# Side-chain requirements of an antibody interface with the chaperone Skp

The target was the chaperone protein Skp from Gammaproteobacteria: MIVLMQVWGMLAGMTSALADEQGAALSRIGFVDIPYLIDRAPQALEAEQRLETEFAPRQSELELQRAQLAELTARLADASLELQEVEITQLDRETRGLERRIKRNEQDFREELNIQKNNEFKNVRILVLEAIAQFGKQQDYDLIVSDGVLFANKRIDVTERILESLVRENSRLKSAN

The starting design was an antibody Fv: VH: QVQLQESGPGLVKPSETLSLTCTVSGFPVFIYDSHWVRQAPGKGLEWLGVIYGALNPIYNTPFTSRLTISVDTSKNQFSLKLSSVTAADTAVYYCARASLSVIDHWGQGTLVTVSS VL: EIVLTQSPDFQSVTPKEKVTITCRASQSIGHGLHWYQQKPDQSPKLLIKHASDLQSGIPSRFSGSGSGTDFTLTINSLEAEDAATYYCQQSYSSILTFGQGTKLEIK

Computed backbone of the complex, before any changes:
Amino acid sequence: MIVLMQVWGMLAGMTSALADEQGAALSRIGFVDIPYLIDRAPQALEAEQRLETEFAPRQSELELQRAQLAELTARLADASLELQEVEITQLDRETRGLERRIKRNEQDFREELNIQKNNEFKNVRILVLEAIAQFGKQQDYDLIVSDGVLFANKRIDVTERILESLVRENSRLKSAN
Amino acid sequence: QVQLQESGPGLVKPSETLSLTCTVSGFPVFIYDSHWVRQAPGKGLEWLGVIYGALNPIYNTPFTSRLTISVDTSKNQFSLKLSSVTAADTAVYYCARASLSVIDHWGQGTLVTVSS
Amino acid sequence: EIVLTQSPDFQSVTPKEKVTITCRASQSIGHGLHWYQQKPDQSPKLLIKHASDLQSGIPSRFSGSGSGTDFTLTINSLEAEDAATYYCQQSYSSILTFGQGTKLEIK
């Protein structure tokens, strides 16, 4: 009789210890491949498309200006045209003026493109980080990690699930517009 | 249409500099990553390096002392210079562009032979 | 440097058969693996990006799978035009690398 009461007390203590171990072992940890999300997010593709739409016409204008410069330079070098001194002087001024304008426009294009590209992909990164945080909150994750991970079981890899939410959010915003 | 076309001398003497230009059309060169890849006859693909914009080239380790990749935004071109070439540098050279870190379009390739 | 090892180096295959090509990375590269097809005397062509994402315009008989270190390219019903060399390539590192290639020939 006394031995059975001690066994029951030990079982109660063991069940409490098992519950504590199970509670600690049930932390929800996820792994996410952030570079993969950024590269595959539809918002990143759209950022590239916006940059191309804005800057492609300006690149075309620079190409046209270079063709004009090449034509003026060829006319200056073409002795068969027998240009008069006044014509040579005027053509030389026009050529040098166009050359300076092209150089300024090239520099402005590079600066503006670099600034806008950085802004666009900064915004994409912010959207990705927000999607990760929202996923973790909604799915009751305790921690989601991305860097310094030597091994992650496929079971805890939430990358594709977060990509799906980025795709759905992008589709929802397009439909609302 | 996205297109890339390599141009440059098909024959280069040993110890000289191999110089190639890639002319791109259908996209601004600055927006995408610009890559060079080569393939020796009968061999696999070897990545040489990348540049985006006018800054920050990254070269494959064996080539860091000999390779220069640059961009000419005014001509919508990018280029490769490989100095001090030997017969081991004989290959088909491809230019390529990457979108979102994935090479998605390739030039047709140009054979460069290093020979006396 | 991240080394990609393809298997097999060469395979002679019968049309309509299923073909599997593997790529193993020397360290985890997440999903940063891409597959290219190169037909004789042609430039490489992108087939699969990010391990499993089929590139637009590529036939659905091509599929990719894997993550981490082990990746697979599958051709579910081989066609004669699929005779080519296939390369895997990783973009996880800033230094890109290609596998050594797998040549497929038709029996």

Binder residues carry the prefix H: or L: for the heavy or light chain, and unprefixed residues belong to Skp. Numbering is sequential along each chain and follows no antibody scheme. All structures and effects on binding described here were computed, and none was measured in a laboratory.

The modelled site was mostly helical. CDR-H1 lay against E48, L51, E52 and A56 and reached F109, R110, L113 and K117, while the heavy-chain framework met Q59, R66 and E106. CDR-H3 contacted the stretch from D39 to E48, together with F121. The light chain covered Y36, D39, R40, T159 and the loop residue D33. Each step introduced one or more mutations into the best design so far.

## 1. L:H31D

The binder bearing L:H31D was predicted to hold the target less well than the starting design, which was retained. In CDR-L1, L:H31 had rested against Y36 and T159 and made a backbone hydrogen bond to D33. The variant could not be placed reliably, so its contacts were unknown. Aspartate lacks a ring to lay against Y36 and may also have been repelled by D33.

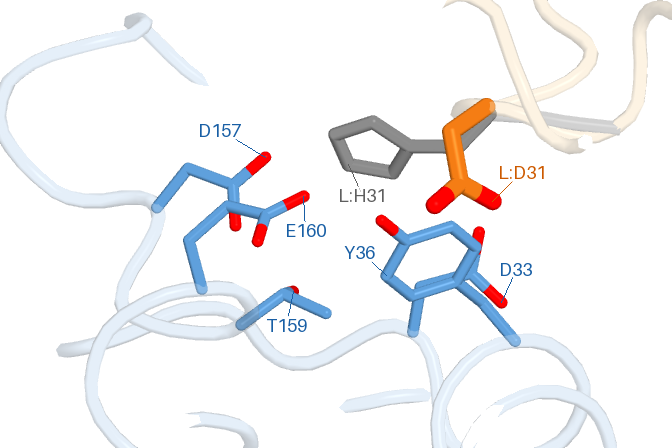
L:H31D laid onto the earlier design's pose, with the old side chain in gray, the new one in orange and target residues D33, Y36, D157, T159 and E160 in blue. Each close-up shows one of several predicted models, with close polar atoms joined by dashes; a bond that most other predictions lack is treated as absent in the text.

## 2. L:D53Y

Between L:D53Y and the starting design, the predicted advantage lay with the starting design. L:D53 in CDR-L2 had leaned on R40 and formed a salt bridge with it. Again no dependable binding geometry emerged, but a neutral tyrosine cannot supply that charge pairing, which offered a plausible explanation.

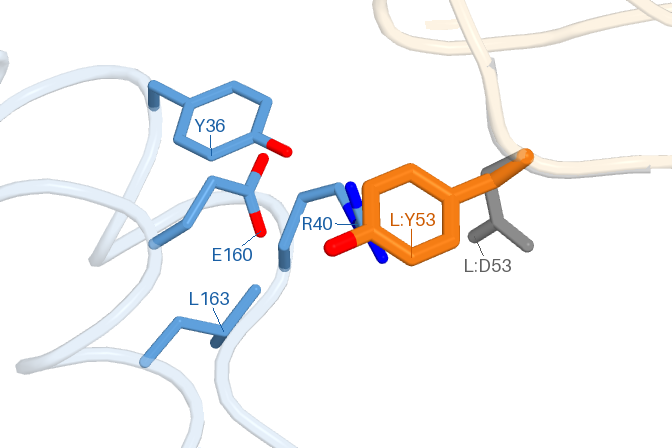
L:D53Y laid onto the earlier design's pose, near Y36, R40, E160 and L163.

## 3. L:H31R

Against the target, the L:H31R variant was predicted to perform worse than the starting design and was discarded. Its position on Skp was also uncertain. Since both charges had fared worse than histidine, the fit of the compact ring against Y36 and T159 probably mattered more than attraction to D33.

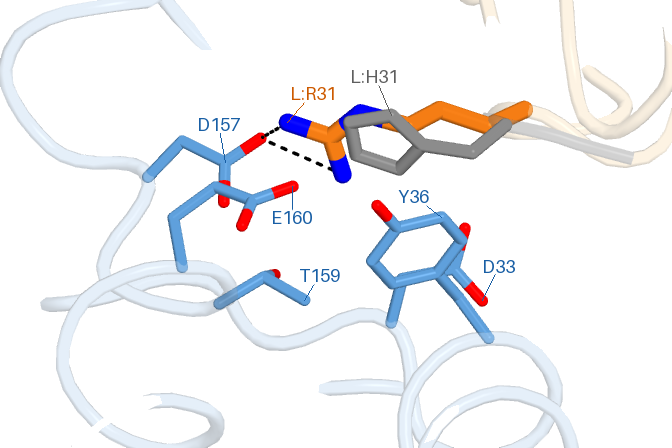
L:H31R with target residues D33, Y36, D157, T159 and E160.

## 4. H:P28V

H:P28V greatly strengthened predicted binding and was carried forward. Proline at this CDR-H1 position had touched E52 and A56. Valine kept both contacts, reached Q59 and added a backbone hydrogen bond to E52. Proline has no amide hydrogen, so replacing it probably freed the backbone to donate this bond, while the small side chain still fitted against the helix. Elsewhere, H:Y32 settled against E52, H:T73 met E106 and H:S101 bonded to D39, although H:S74 lost its hydrogen bond to E106.

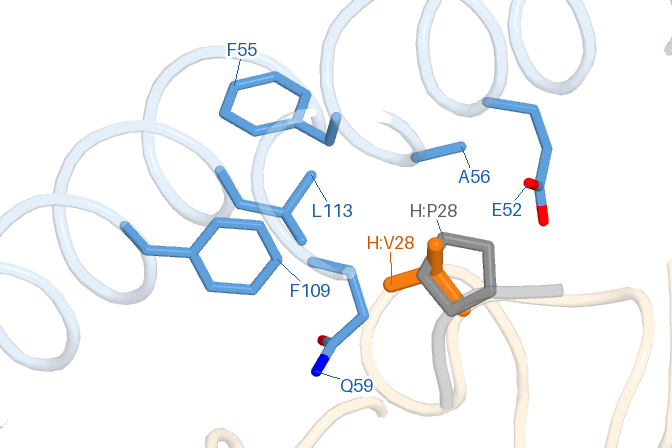
H:P28V with target residues E52, F55, A56, Q59, F109 and L113.

## 5. H:F30L

Placed in the best design so far, H:F30L appeared favorable to modelled binding and was kept. The CDR-H1 phenylalanine had been lying against R110, L113 and N114, and leucine exchanged the N114 contact for one with F109. The smaller, branched side chain may have nested more readily on the hydrophobic surface formed by F109 and L113.

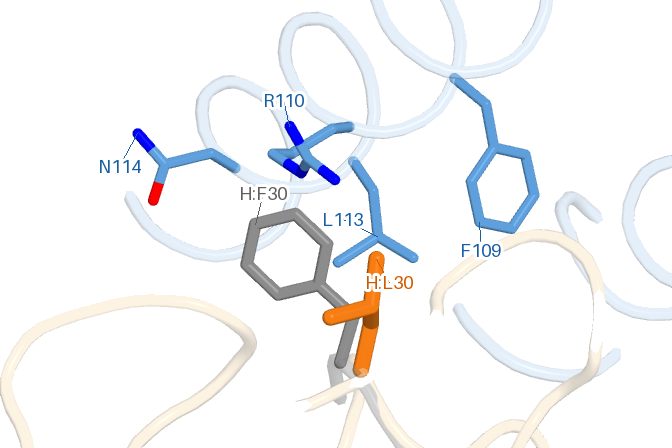
H:F30L with target residues F109, R110, L113 and N114.

## 6. H:S99K

The binder bearing H:S99K was predicted to hold the target far less well than the best design so far and was dropped. In CDR-H3, the serine's hydrogen bond to E48 gave way to packing and a salt bridge with the same residue. Contacts also appeared elsewhere, including a hydrogen bond from H:Y32 to E48. However, H:L100 left A44 and L45, and H:Y32 no longer rested on E52. Accommodating the long lysine apparently cost more in neighboring packing than the charge pair returned.

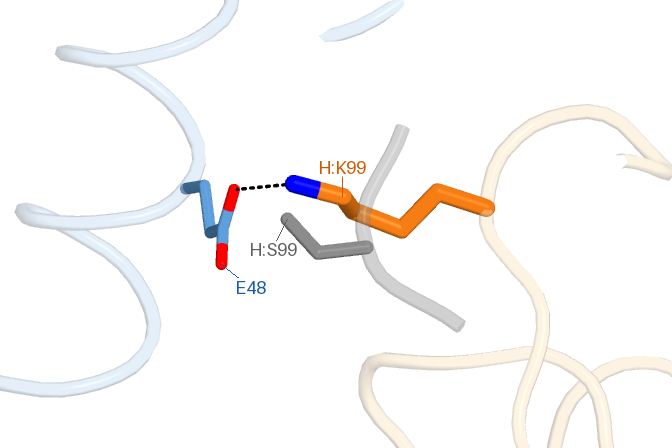
H:S99K beside target residue E48.

## 7. H:I31V + H:L100D + L:G30F

Comparing H:I31V + H:L100D + L:G30F with the best design so far gave a large predicted advantage to the latter, which stayed in place. H:L100 had contacted D39, A44, L45, E48 and F121. Aspartate kept only the packing on D39 and the backbone bond to E48, and it brought a negative charge close to that glutamate.

In CDR-H1, H:V31 retained L51 and the backbone bond to K117 but traded E52 and L113 for E48, and H:Y32 lost its hydrogen bond to E52. In CDR-L1, L:F30 reached the target's F31, D33 and V149, where glycine had only grazed D33. Placing an acid on a partly hydrophobic, partly acidic patch was the likeliest source of harm, although no mutation was tested separately.

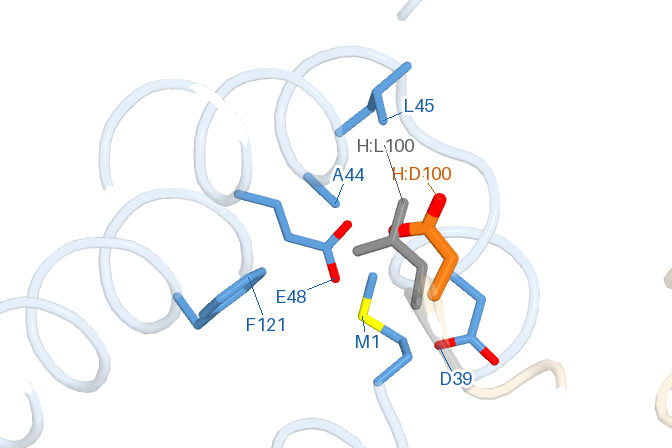
H:L100D with target residues M1, D39, A44, L45, E48 and F121.

## 8. H:S99H

The H:S99H variant performed far worse in the prediction than the best design so far and was set aside. Histidine still hydrogen-bonded to E48 and also pressed against it, but H:S101 lost its bond to D39. As with lysine, a larger residue engaged E48 while a neighbor lost its hold, suggesting that the loop needed a small side chain here.

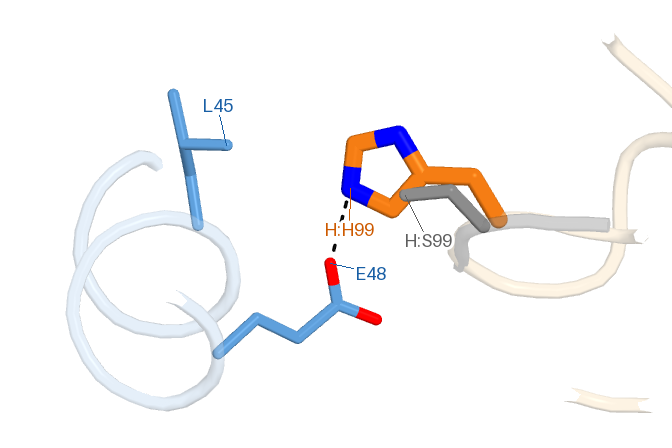
H:S99H beside target residues L45 and E48.

## 9. L:H50W

L:H50W left predicted binding essentially unchanged and was not adopted. The CDR-L2 histidine had lain against Y36 and R40, and tryptophan covered these and D39 as well. The position seemed to have room for a larger ring without rewarding the extra contact.

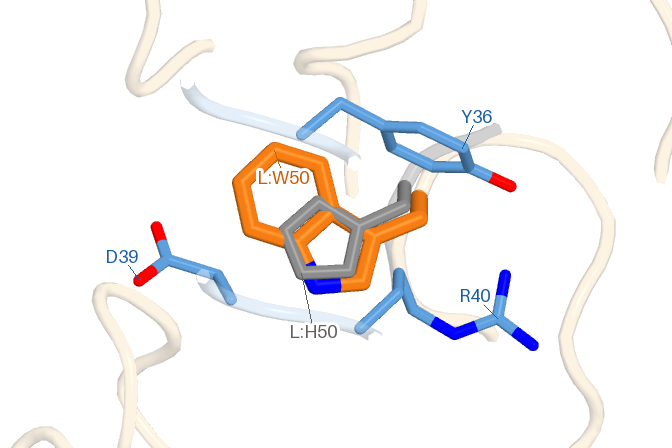
L:H50W with target residues Y36, D39 and R40.

## 10. H:V28I + L:H31A + L:D53A

Introduced together, H:V28I + L:H31A + L:D53A appeared strongly unfavorable to computed binding, and the best design so far was retained. H:I28 preserved the backbone bond to E52 but touched F55 in place of A56 and F109. L:A31 still met Y36 but lost T159 and the hydrogen bonds to D33, while L:A53 gave up the salt bridge and scarcely reached R40. The contacts of H:T73 with E106 and H:S101 with D39 also disappeared, as did the packing of H:Y32 on E52. The light-chain losses agreed with steps 1 to 3, but the decline could not be apportioned among the mutations.

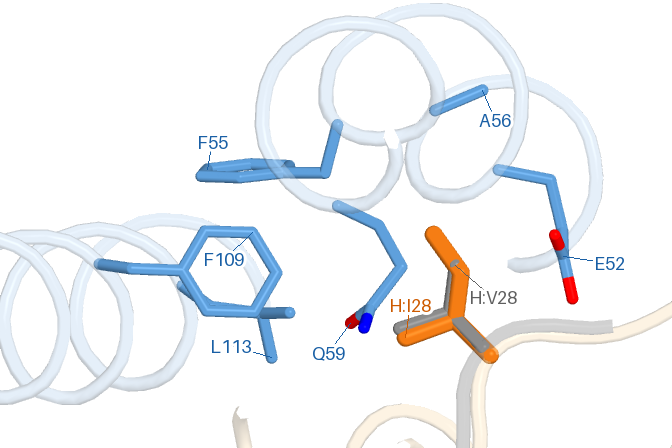
H:V28I with target residues E52, F55, A56, Q59, F109 and L113.

## 11. H:S101N

The binder bearing H:S101N was expected to bind about as well as the best design so far, so serine stayed. Asparagine maintained this CDR-H3 position's hydrogen bond to D39 and added some packing there. In the framework, H:S74 regained its bond to E106 as H:T73 lost one to R110. Either small polar residue seemed an adequate partner for D39.

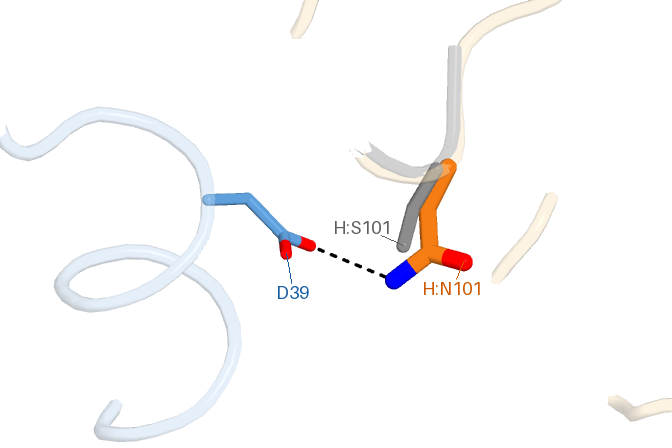
H:S101N beside target residue D39.

## 12. H:V29I

H:V29I against the best design so far was a near tie in predicted binding, and valine was kept. Although this position lay between two interface residues of CDR-H1, neither side chain made a persistent contact with Skp. The added methylene group presumably had little influence on the binding surface.

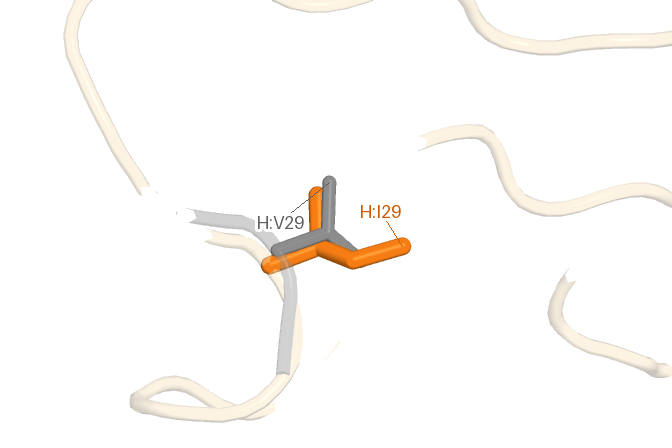
H:V29I, with no target residue close enough to be drawn.

## 13. H:V28F

Against the target, the H:V28F variant was predicted to perform far worse than the best design so far and was rejected. Phenylalanine still touched E52, A56 and Q59 and gained F55, but it lost F109 and the backbone bond to E52. H:T73 also parted from E106 and F109 and lost its hydrogen bond to R110. The ring was probably too bulky to let the loop and the adjacent framework sit as closely as they did with valine.

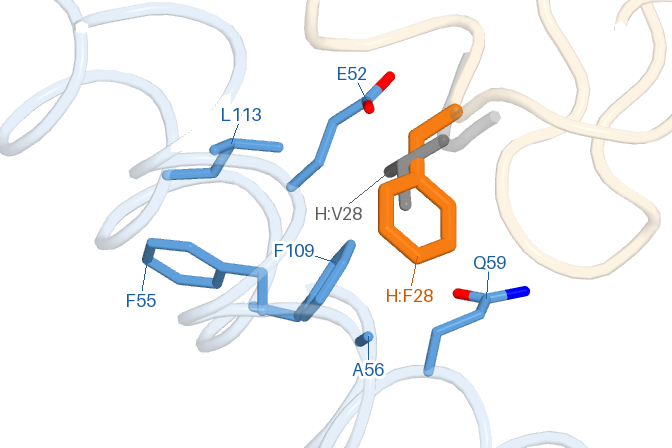
H:V28F with target residues E52, F55, A56, Q59, F109 and L113.

## 14. H:A54D + L:G32A + L:A51I

H:A54D + L:G32A + L:A51I strengthened predicted binding, and all three mutations were carried forward. In CDR-H2, H:A54 had rested on R110, whereas aspartate only brushed N114. Neither light-chain position, in CDR-L1 and CDR-L2 respectively, engaged Skp steadily before or after, so local contacts did not explain the result.

The gains appeared in the framework, where H:D72 formed a salt bridge with R66, H:T73 packed against R110, and the backbones of H:S74 and E63 became hydrogen-bonded. A small shift in how the Fv sat may have been responsible, but no single mutation could be credited.

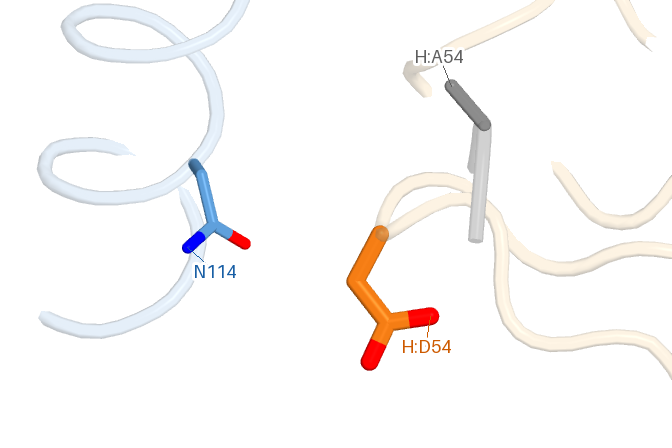
H:A54D near target residue N114, with the old binder laid onto the new pose.

## 15. H:L30M + H:S99M + H:L100I

In the best design so far, H:L30M + H:S99M + H:L100I seemed unfavorable to modelled binding and was not kept. H:M30 preserved the contacts with F109, R110 and L113 and added a backbone bond to K117. H:M99 touched E48 without serine's hydrogen bond, and H:I100 retained only D39 from leucine's broad footprint. New hydrogen bonds joined H:Y32 to E48 and L:H50 to D39, but H:V28 lost F109, H:S74 its backbone bond to E63 and H:S101 its bond to D39. Disruption of CDR-H3 was a reasonable explanation, though the combined change could not establish it.

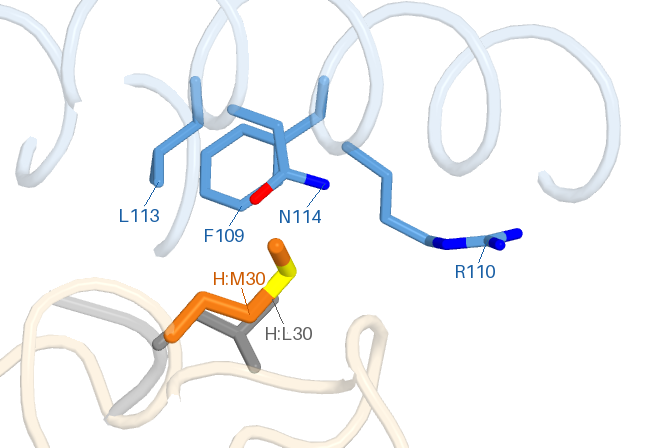
H:L30M with target residues F109, R110, L113 and N114.

## The resulting design and the preferences of Skp

The best design overall came from step 14: VH: QVQLQESGPGLVKPSETLSLTCTVSGFVVLIYDSHWVRQAPGKGLEWLGVIYGDLNPIYNTPFTSRLTISVDTSKNQFSLKLSSVTAADTAVYYCARASLSVIDHWGQGTLVTVSS VL: EIVLTQSPDFQSVTPKEKVTITCRASQSIGHALHWYQQKPDQSPKLLIKHISDLQSGIPSRFSGSGSGTDFTLTINSLEAEDAATYYCQQSYSSILTFGQGTKLEIK

It carried H:P28V + H:F30L + H:A54D + L:G32A + L:A51I, had a confidently modelled interface and was predicted to bind far better than the starting design.

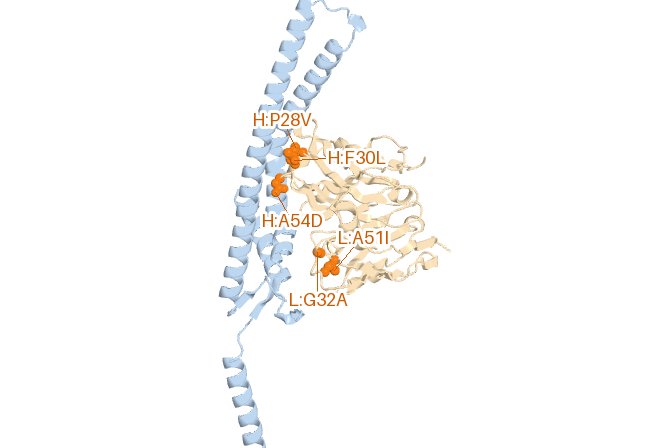
The whole final complex, with Skp in pale blue, the binder in pale orange and the side chains that differ from the start as orange spheres.

In CDR-H1, the predictions favored compact aliphatic residues: H:V28, with its backbone bonded to E52, and H:L30 against F109 and L113, alongside the retained H:I31 and H:Y32. In CDR-H3, they favored a small hydrogen-bonding H:S99 at E48, a hydrophobic H:L100 spanning A44, L45 and F121, and serine or asparagine at H:101 facing D39. The preferred light chain kept H:'s partner contacts in place through L:H31 at D33 and Y36, a ring at L:50 and the acidic L:D53 opposite R40. Framework residues H:72 to H:76 were never mutated but extended the interface over Q59, E63, R66 and E106, and they gained contacts when the mutations of step 14 were added as a group.

The predictions disfavored proline or a bulky ring at H:28, large residues at H:99, aspartate or arginine at L:31, and loss of the acid at L:53. Less certainly, because the evidence came from combined mutations, they also disfavored replacing H:L100. Overall, they favored side chains that left their neighbors seated on the target over larger ones that added a contact at those neighbors' expense.